The target is an RNA 2',3'-cyclic phosphodiesterase from Desulfobacter, possibly a single domain of it, and the binder is a nanobody of 114 residues.

Target sequence: MDSEKKMKDNPTIRCFIAIILDERTKRQLSRVQAAIRSTGIHAGWPSAQNFHLTLKFLGNISVQTLPCIKTKLSEAVANKARFNITFNRLGVFPNARHPKVIWIGPDKINPEIVALHQDIDSNLNRCHPFVKEKRFSPHITLSRVRYYAKPGTLNKALNVKTDAIEIAVNQIHLIESRLYSSGAVHSSLFCAGLKSSRRLQPWGKS

Starting nanobody: QVQLVESGGGLVQAEGSLRLSCLVSGDTSNVFFMGWYRQAPGKQREFVARILLNGNTDYADSVRGRFTISKDNSKKTLYLQMGSLQPEDTAVYYCRLLALNSYWGQGTQVTVSS

The site spans the target's N-terminal loop (K5 to P11), a helical stretch (V63 to T71) and strands carrying I13, E176, R178 and S187 to F190. Numbering is sequential along each chain, with no antibody scheme. All structures and outcomes here come from computation, and no affinity has been measured. Each variant is made from the best design so far, called the reference, and compared with it.

Suppose someone claims that T57V impairs recognition of the target. Is that true? No, predicted recognition improves. Position 57 in CDR2 hydrogen bonds to target R178 through its backbone, which valine preserves. The differences lie nearby: binder D58 gains a salt bridge with R178, and binder L53 packs against target F190. Binder R50 gives up its salt bridge to target E176, but leaves the like-charged R178 and bonds to the backbone of target P11. The benefit may therefore be indirect. T57V is carried forward.

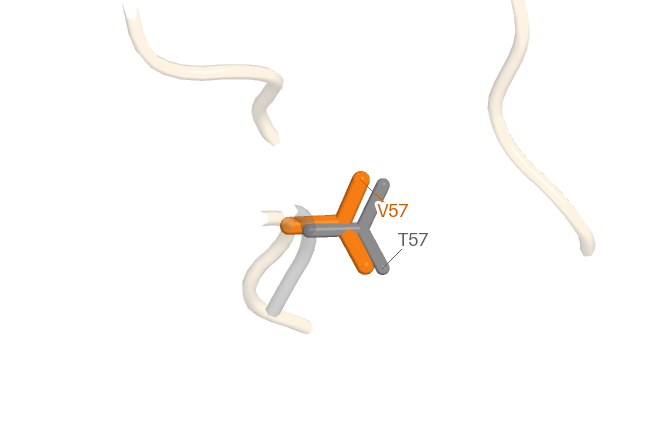
T57V, with no target residue near enough to draw; in close-ups the old side chain is gray, the new one orange and the target blue. The close-ups each come from a single predicted structure, whose polar contacts are dashed; the text counts only contacts that most of the models share.

Does the R96S+L98M variant gain or lose affinity? It is predicted to lose a great deal. In the reference's CDR3, R96 forms a salt bridge with target E4, and L98 rests against target P67. The variant cannot be placed reliably on the target. Serine lacks arginine's charge and reach, but the effects of the two edits cannot be separated.

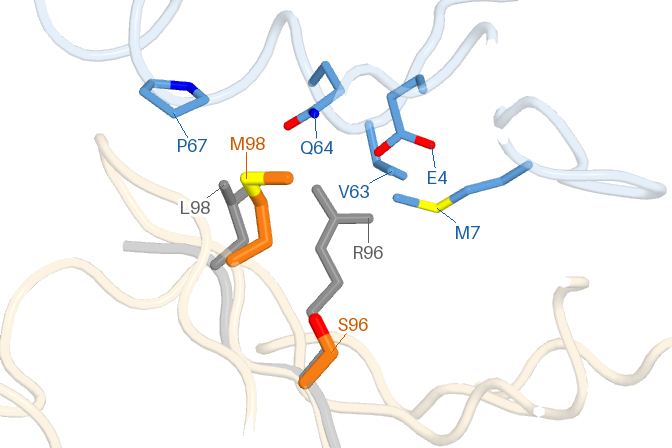
R96S+L98M laid onto the earlier pose, with target E4, M7, V63, Q64 and P67.

Does N30E+R50L disrupt association with the target? No, modelled association is promoted. In CDR1, N30's hydrogen bond to target K70 gives way to a glancing contact from glutamate. In CDR2, L50 loses arginine's bond to the target P11 backbone but still packs on P11 and V63, nonpolar neighbors that plausibly suit leucine. Binder L52 gains target I13, while the binder's F47, L53 and D58 lose contacts with target D9, F190 and R178, respectively. Neither edit can take sole credit, and both enter the reference.

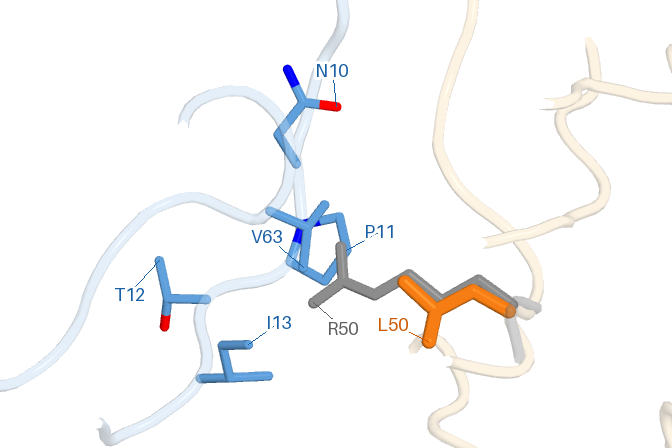
R50L beside target N10, P11, T12, I13 and V63.

Which binds more tightly, the E30G variant or the reference? The reference is predicted to, by far. E30 only grazes target K70, and glycine makes no stable contact. Binder L50 and L52 also lose their packing on target V63 and I13. Glycine may loosen CDR1, and it removes a negative charge near the lysine.

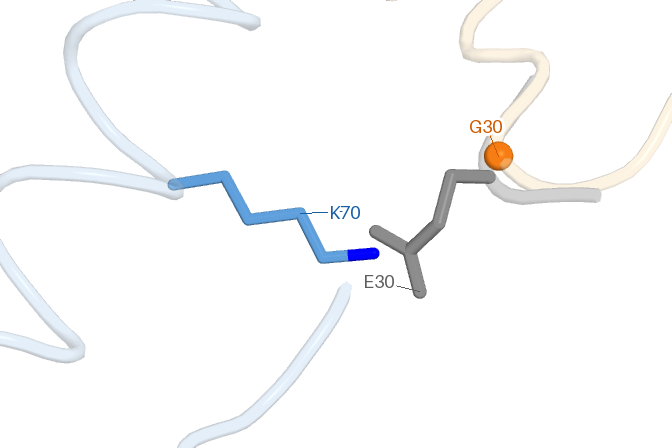
E30G beside target K70.

L98V would impair recognition: true or false? True, according to the prediction. Both side chains pack on target P67, so the contacts do not explain the loss. The shorter valine, branched close to the backbone, may fit the proline ring less snugly.

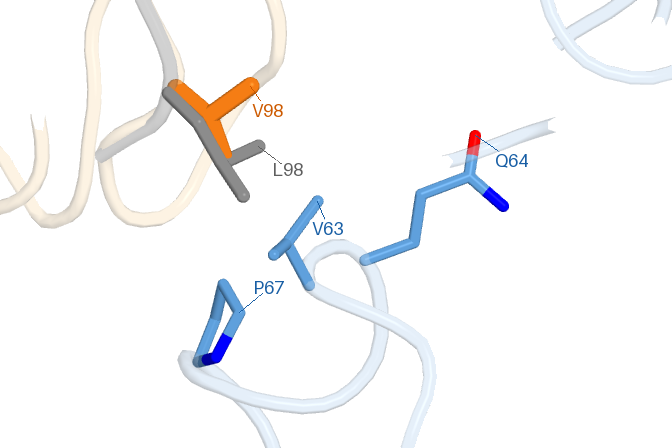
L98V beside target V63, Q64 and P67.

Is affinity gained or lost with F33V+L98Y? Computed affinity falls sharply. V33 in CDR1 still meets target V63, as phenylalanine does, but Y98 leaves target P67 for V63 and Q64. Binder L100 takes up P67 while binder F32 loses it, and binder L50 and L52 lose target V63 and I13. Shrinking one side chain while enlarging another seems to upset the packing along the helix, though neither edit is isolated.

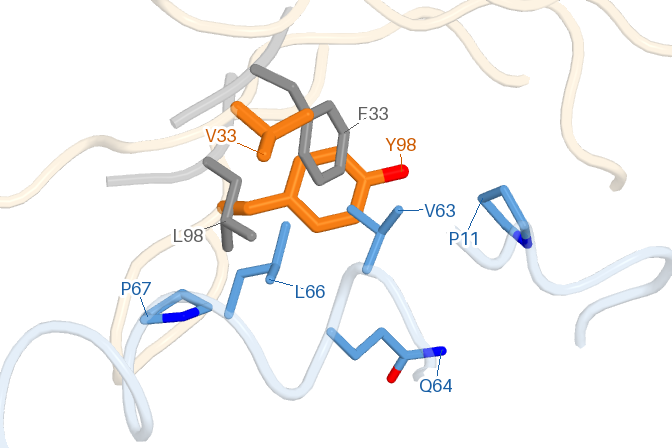
F33V+L98Y beside target P11, V63, Q64, L66 and P67.

Is association disrupted by F33V+N54H? Yes, the model has it severely disrupted. Where F33 packs on target V63, valine only brushes V63 and L66. H54 in CDR2 retains asparagine's hydrogen bond to target E176 and its packing on S187 and L189. The contacts cast suspicion on F33V, but histidine may contribute too.

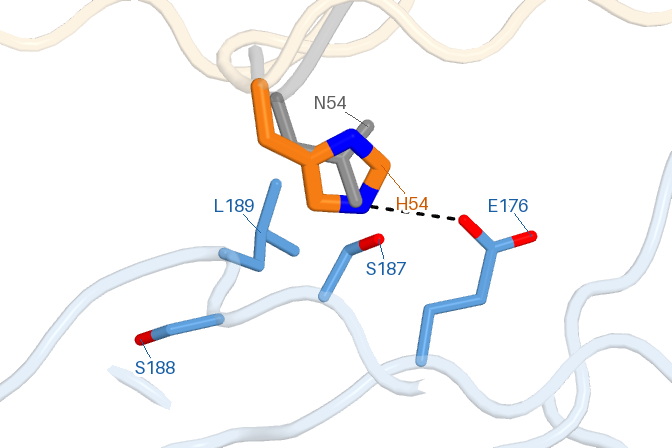
N54H beside target E176, S187, S188 and L189.

Compare N56T with the reference: which holds the target more tightly? The reference, by a wide predicted margin. N56 in CDR2 hydrogen bonds to target E176 and lies against R178, whereas the threonine variant finds no dependable binding position. Threonine is also polar, but it may lack the reach and geometry of the amide.

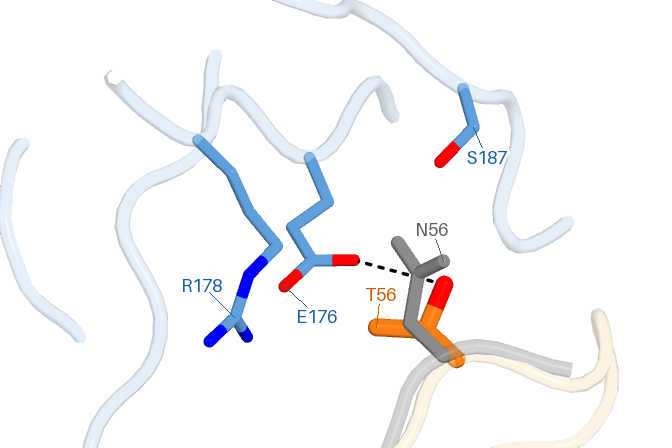
N56T beside target E176, R178 and S187.

Is it true that F33L would impair recognition? It is, in the model. Leucine packs on target V63 as phenylalanine does, but binder L50 loses its own contact with V63. The aromatic ring may complete a small hydrophobic cluster that leucine fills less well.

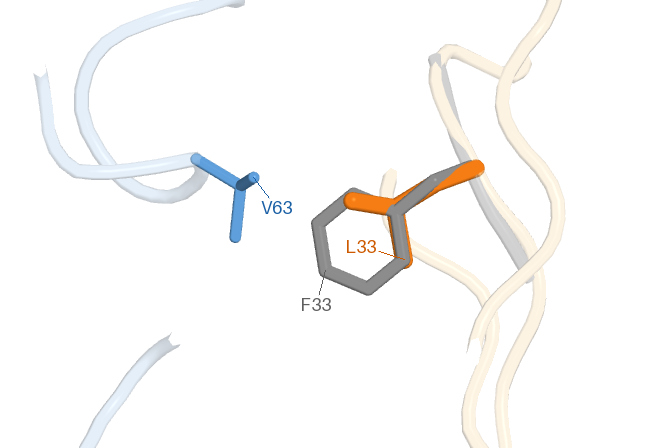
F33L beside target V63.

Does the D58G variant gain affinity or lose it? Neither; predicted affinity is conserved. D58 in CDR2 only skims target P11, T12 and R178, and glycine still skims R178. The aspartate appears to contribute little in this reference, which stays unchanged.

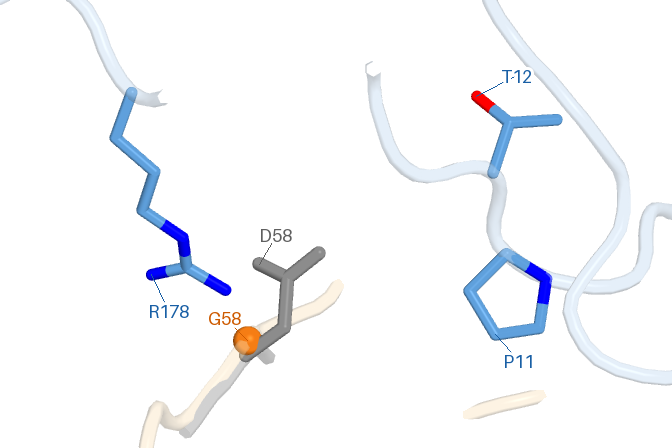
D58G beside target P11, T12 and R178.

Does S102L disrupt the association? Yes, a large disruption is predicted. S102 in CDR3 makes marginal contact with target E4, and leucine makes none that persists. Binder R96 loses its hydrogen bond to target Q64, while binder L50 and N56 lose their packing on target V63 and R178. A larger nonpolar side chain may reshape CDR3, so even a peripheral position can matter.

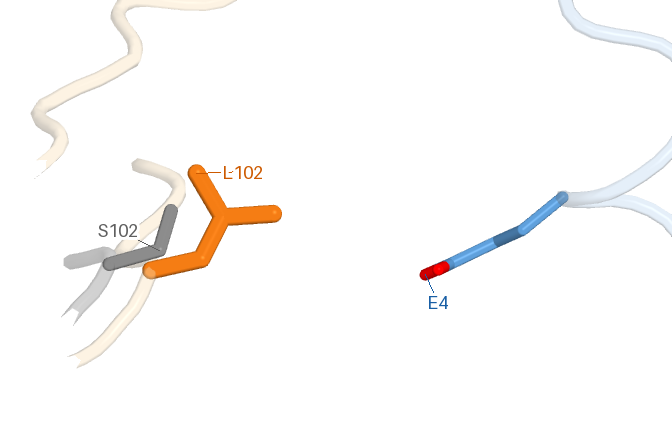
S102L beside target E4.

Between L53W and the reference, which is the tighter binder? The calculation strongly favors the reference. L53 in CDR2 lightly touches target L189 and F190, and with tryptophan no trustworthy complex emerges. The bulky indole may have no room against this strand.

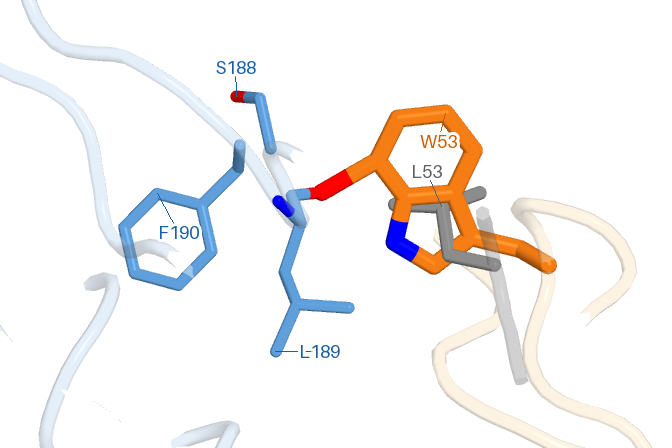
L53W beside target S188, L189 and F190.

Consider the statement that L98F impairs recognition. Does it hold? It does; modelled recognition declines. Phenylalanine keeps leucine's contact with target P67 and adds Q64, but binder R96 loses its hydrogen bond to Q64. The ring may crowd that bond out. Since valine also fares worse, the position seems to suit leucine's intermediate size.

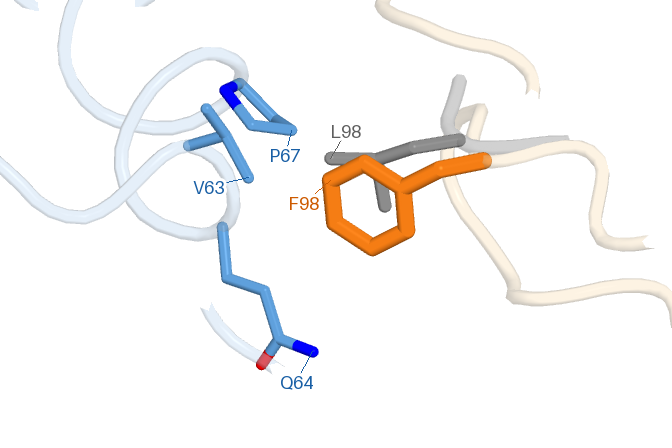
L98F beside target V63, Q64 and P67.

Would the F33W variant gain or lose affinity? A heavy loss is expected. F33 packs on target V63, whereas the tryptophan variant has no reliable placement. Taken with F33L, this suggests a space that leucine underfills and tryptophan overfills.

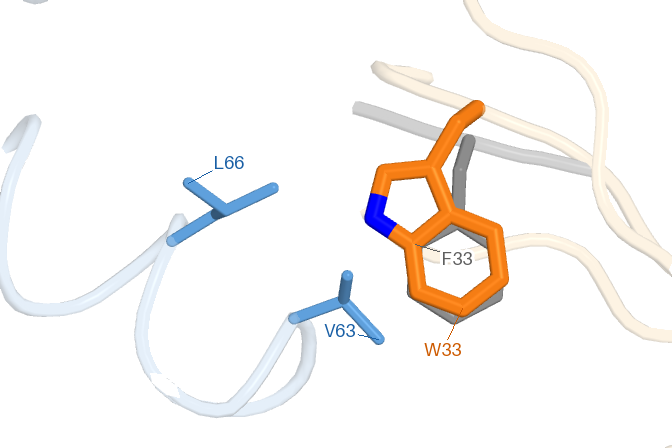
F33W laid onto the earlier pose, with target V63 and L66.

Does N56H disrupt association with the target? Yes, predicted association weakens. Histidine packs on target E176 and R178, but hydrogen bonds to R178 instead of E176. Binder L53 gains packing on target L189, while binder N54 loses target S187. Neither replacement at 56 shows asparagine's bond to E176, which suggests that this particular partner matters.

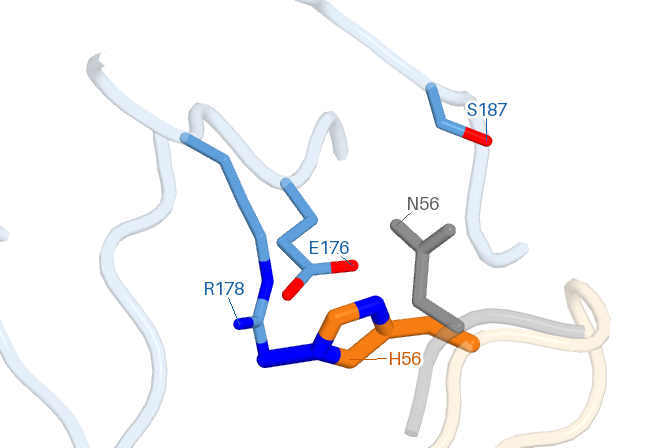
N56H beside target E176, R178 and S187.

Which binds more tightly, the L53S variant or the reference? The variant is predicted to. Leucine makes only faint contact with target L189 and F190, whereas serine hydrogen bonds to the L189 backbone. Together with L53W, this suggests that the strand offers an exposed backbone group to a small polar side chain, with little reward for bulk. L53S joins the reference.

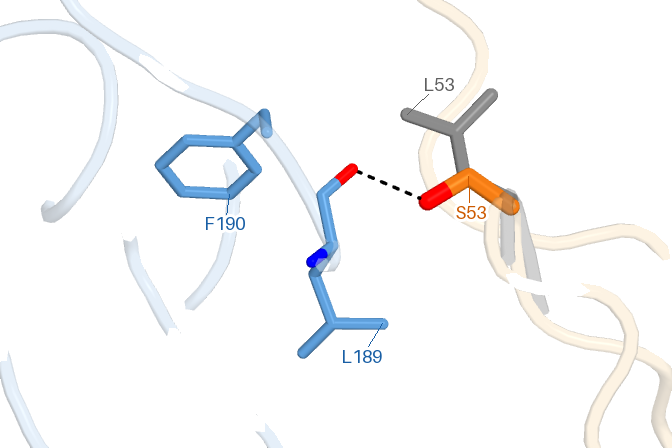
L53S beside target L189 and F190.

N54D would impair recognition: true or false? True, and the predicted impairment is large. N54 hydrogen bonds to target E176 and packs on S187 and L189, while the aspartate variant yields no convincing complex. Aspartate has nearly the same shape, but replaces a hydrogen bond donor with a negative charge that probably repels E176.

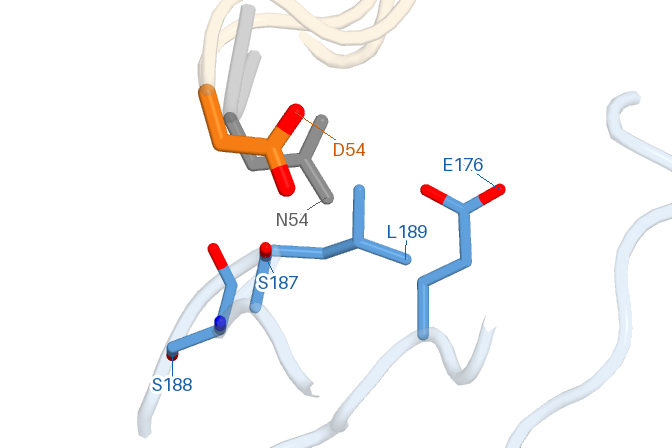
N54D laid onto the earlier pose, with target E176, S187, S188 and L189.

Does the D58E variant gain or lose affinity? Neither; computed affinity stays about level. Where aspartate grazes target P11, T12 and R178, the longer glutamate packs on R178 and forms a salt bridge with it, but also approaches the negative E176. Binder R96 and S102 gain a salt bridge and a hydrogen bond, respectively, with target E4. Attraction and repulsion may cancel, or, as D58G suggests, the position may matter little. The reference is retained.

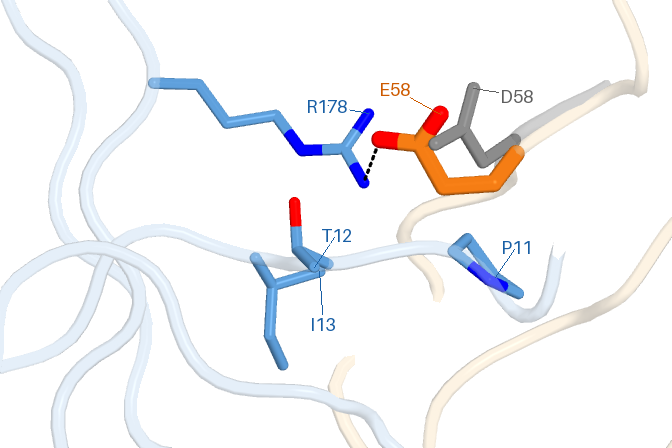
D58E beside target P11, T12, I13 and R178.

The best design overall is N30E+R50L+L53S+T57V, predicted to bind far better than the start. Its interface is modelled with confidence, and in this model binder E30 forms a salt bridge with target K70.

Final nanobody: QVQLVESGGGLVQAEGSLRLSCLVSGDTSEVFFMGWYRQAPGKQREFVALILSNGNVDYADSVRGRFTISKDNSKKTLYLQMGSLQPEDTAVYYCRLLALNSYWGQGTQVTVSS

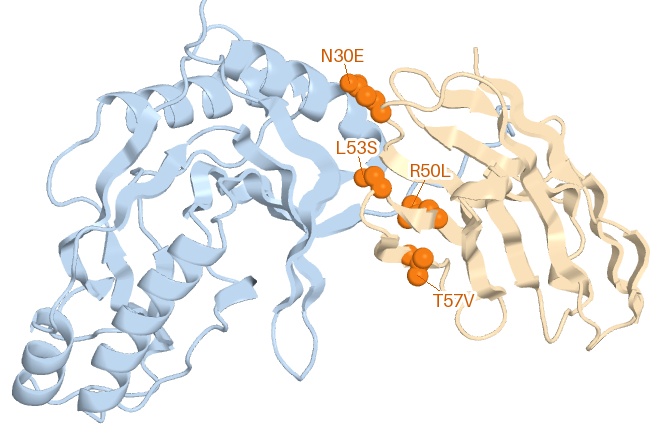
The final complex, with the target pale blue, the binder pale orange and the side chains that differ from the start as orange spheres.

Against the target's helix, the predictions favor closely sized hydrophobic side chains: binder F33 on V63, L98 on P67, and F32, never varied, across L66, P67, K70 and F190. Binder E30 pairs with target K70, R96 bonds to N10 and Q64, and L50 packs on P11 and V63, although none of these three choices is tested alone against its starting residue or, for R96, against any replacement.

Along the target's strands, they favor neutral amides at binder 54 and 56 bonding to E176, a small hydroxyl at 53 for the L189 backbone, and valine at 57, whose backbone bonds to R178. Binder L52 packs on target I13 and L189, and the unedited framework residues 37 and 44 to 47 hold the target's N-terminal loop. Binder position 58 tolerates both glycine and glutamate. The predictions argue against tryptophan at binder 33 or 53, a smaller side chain at 33, valine or an aromatic at 98, glycine at 30, leucine at 102, threonine or histidine at 56, and a negative charge at 54 facing target E176.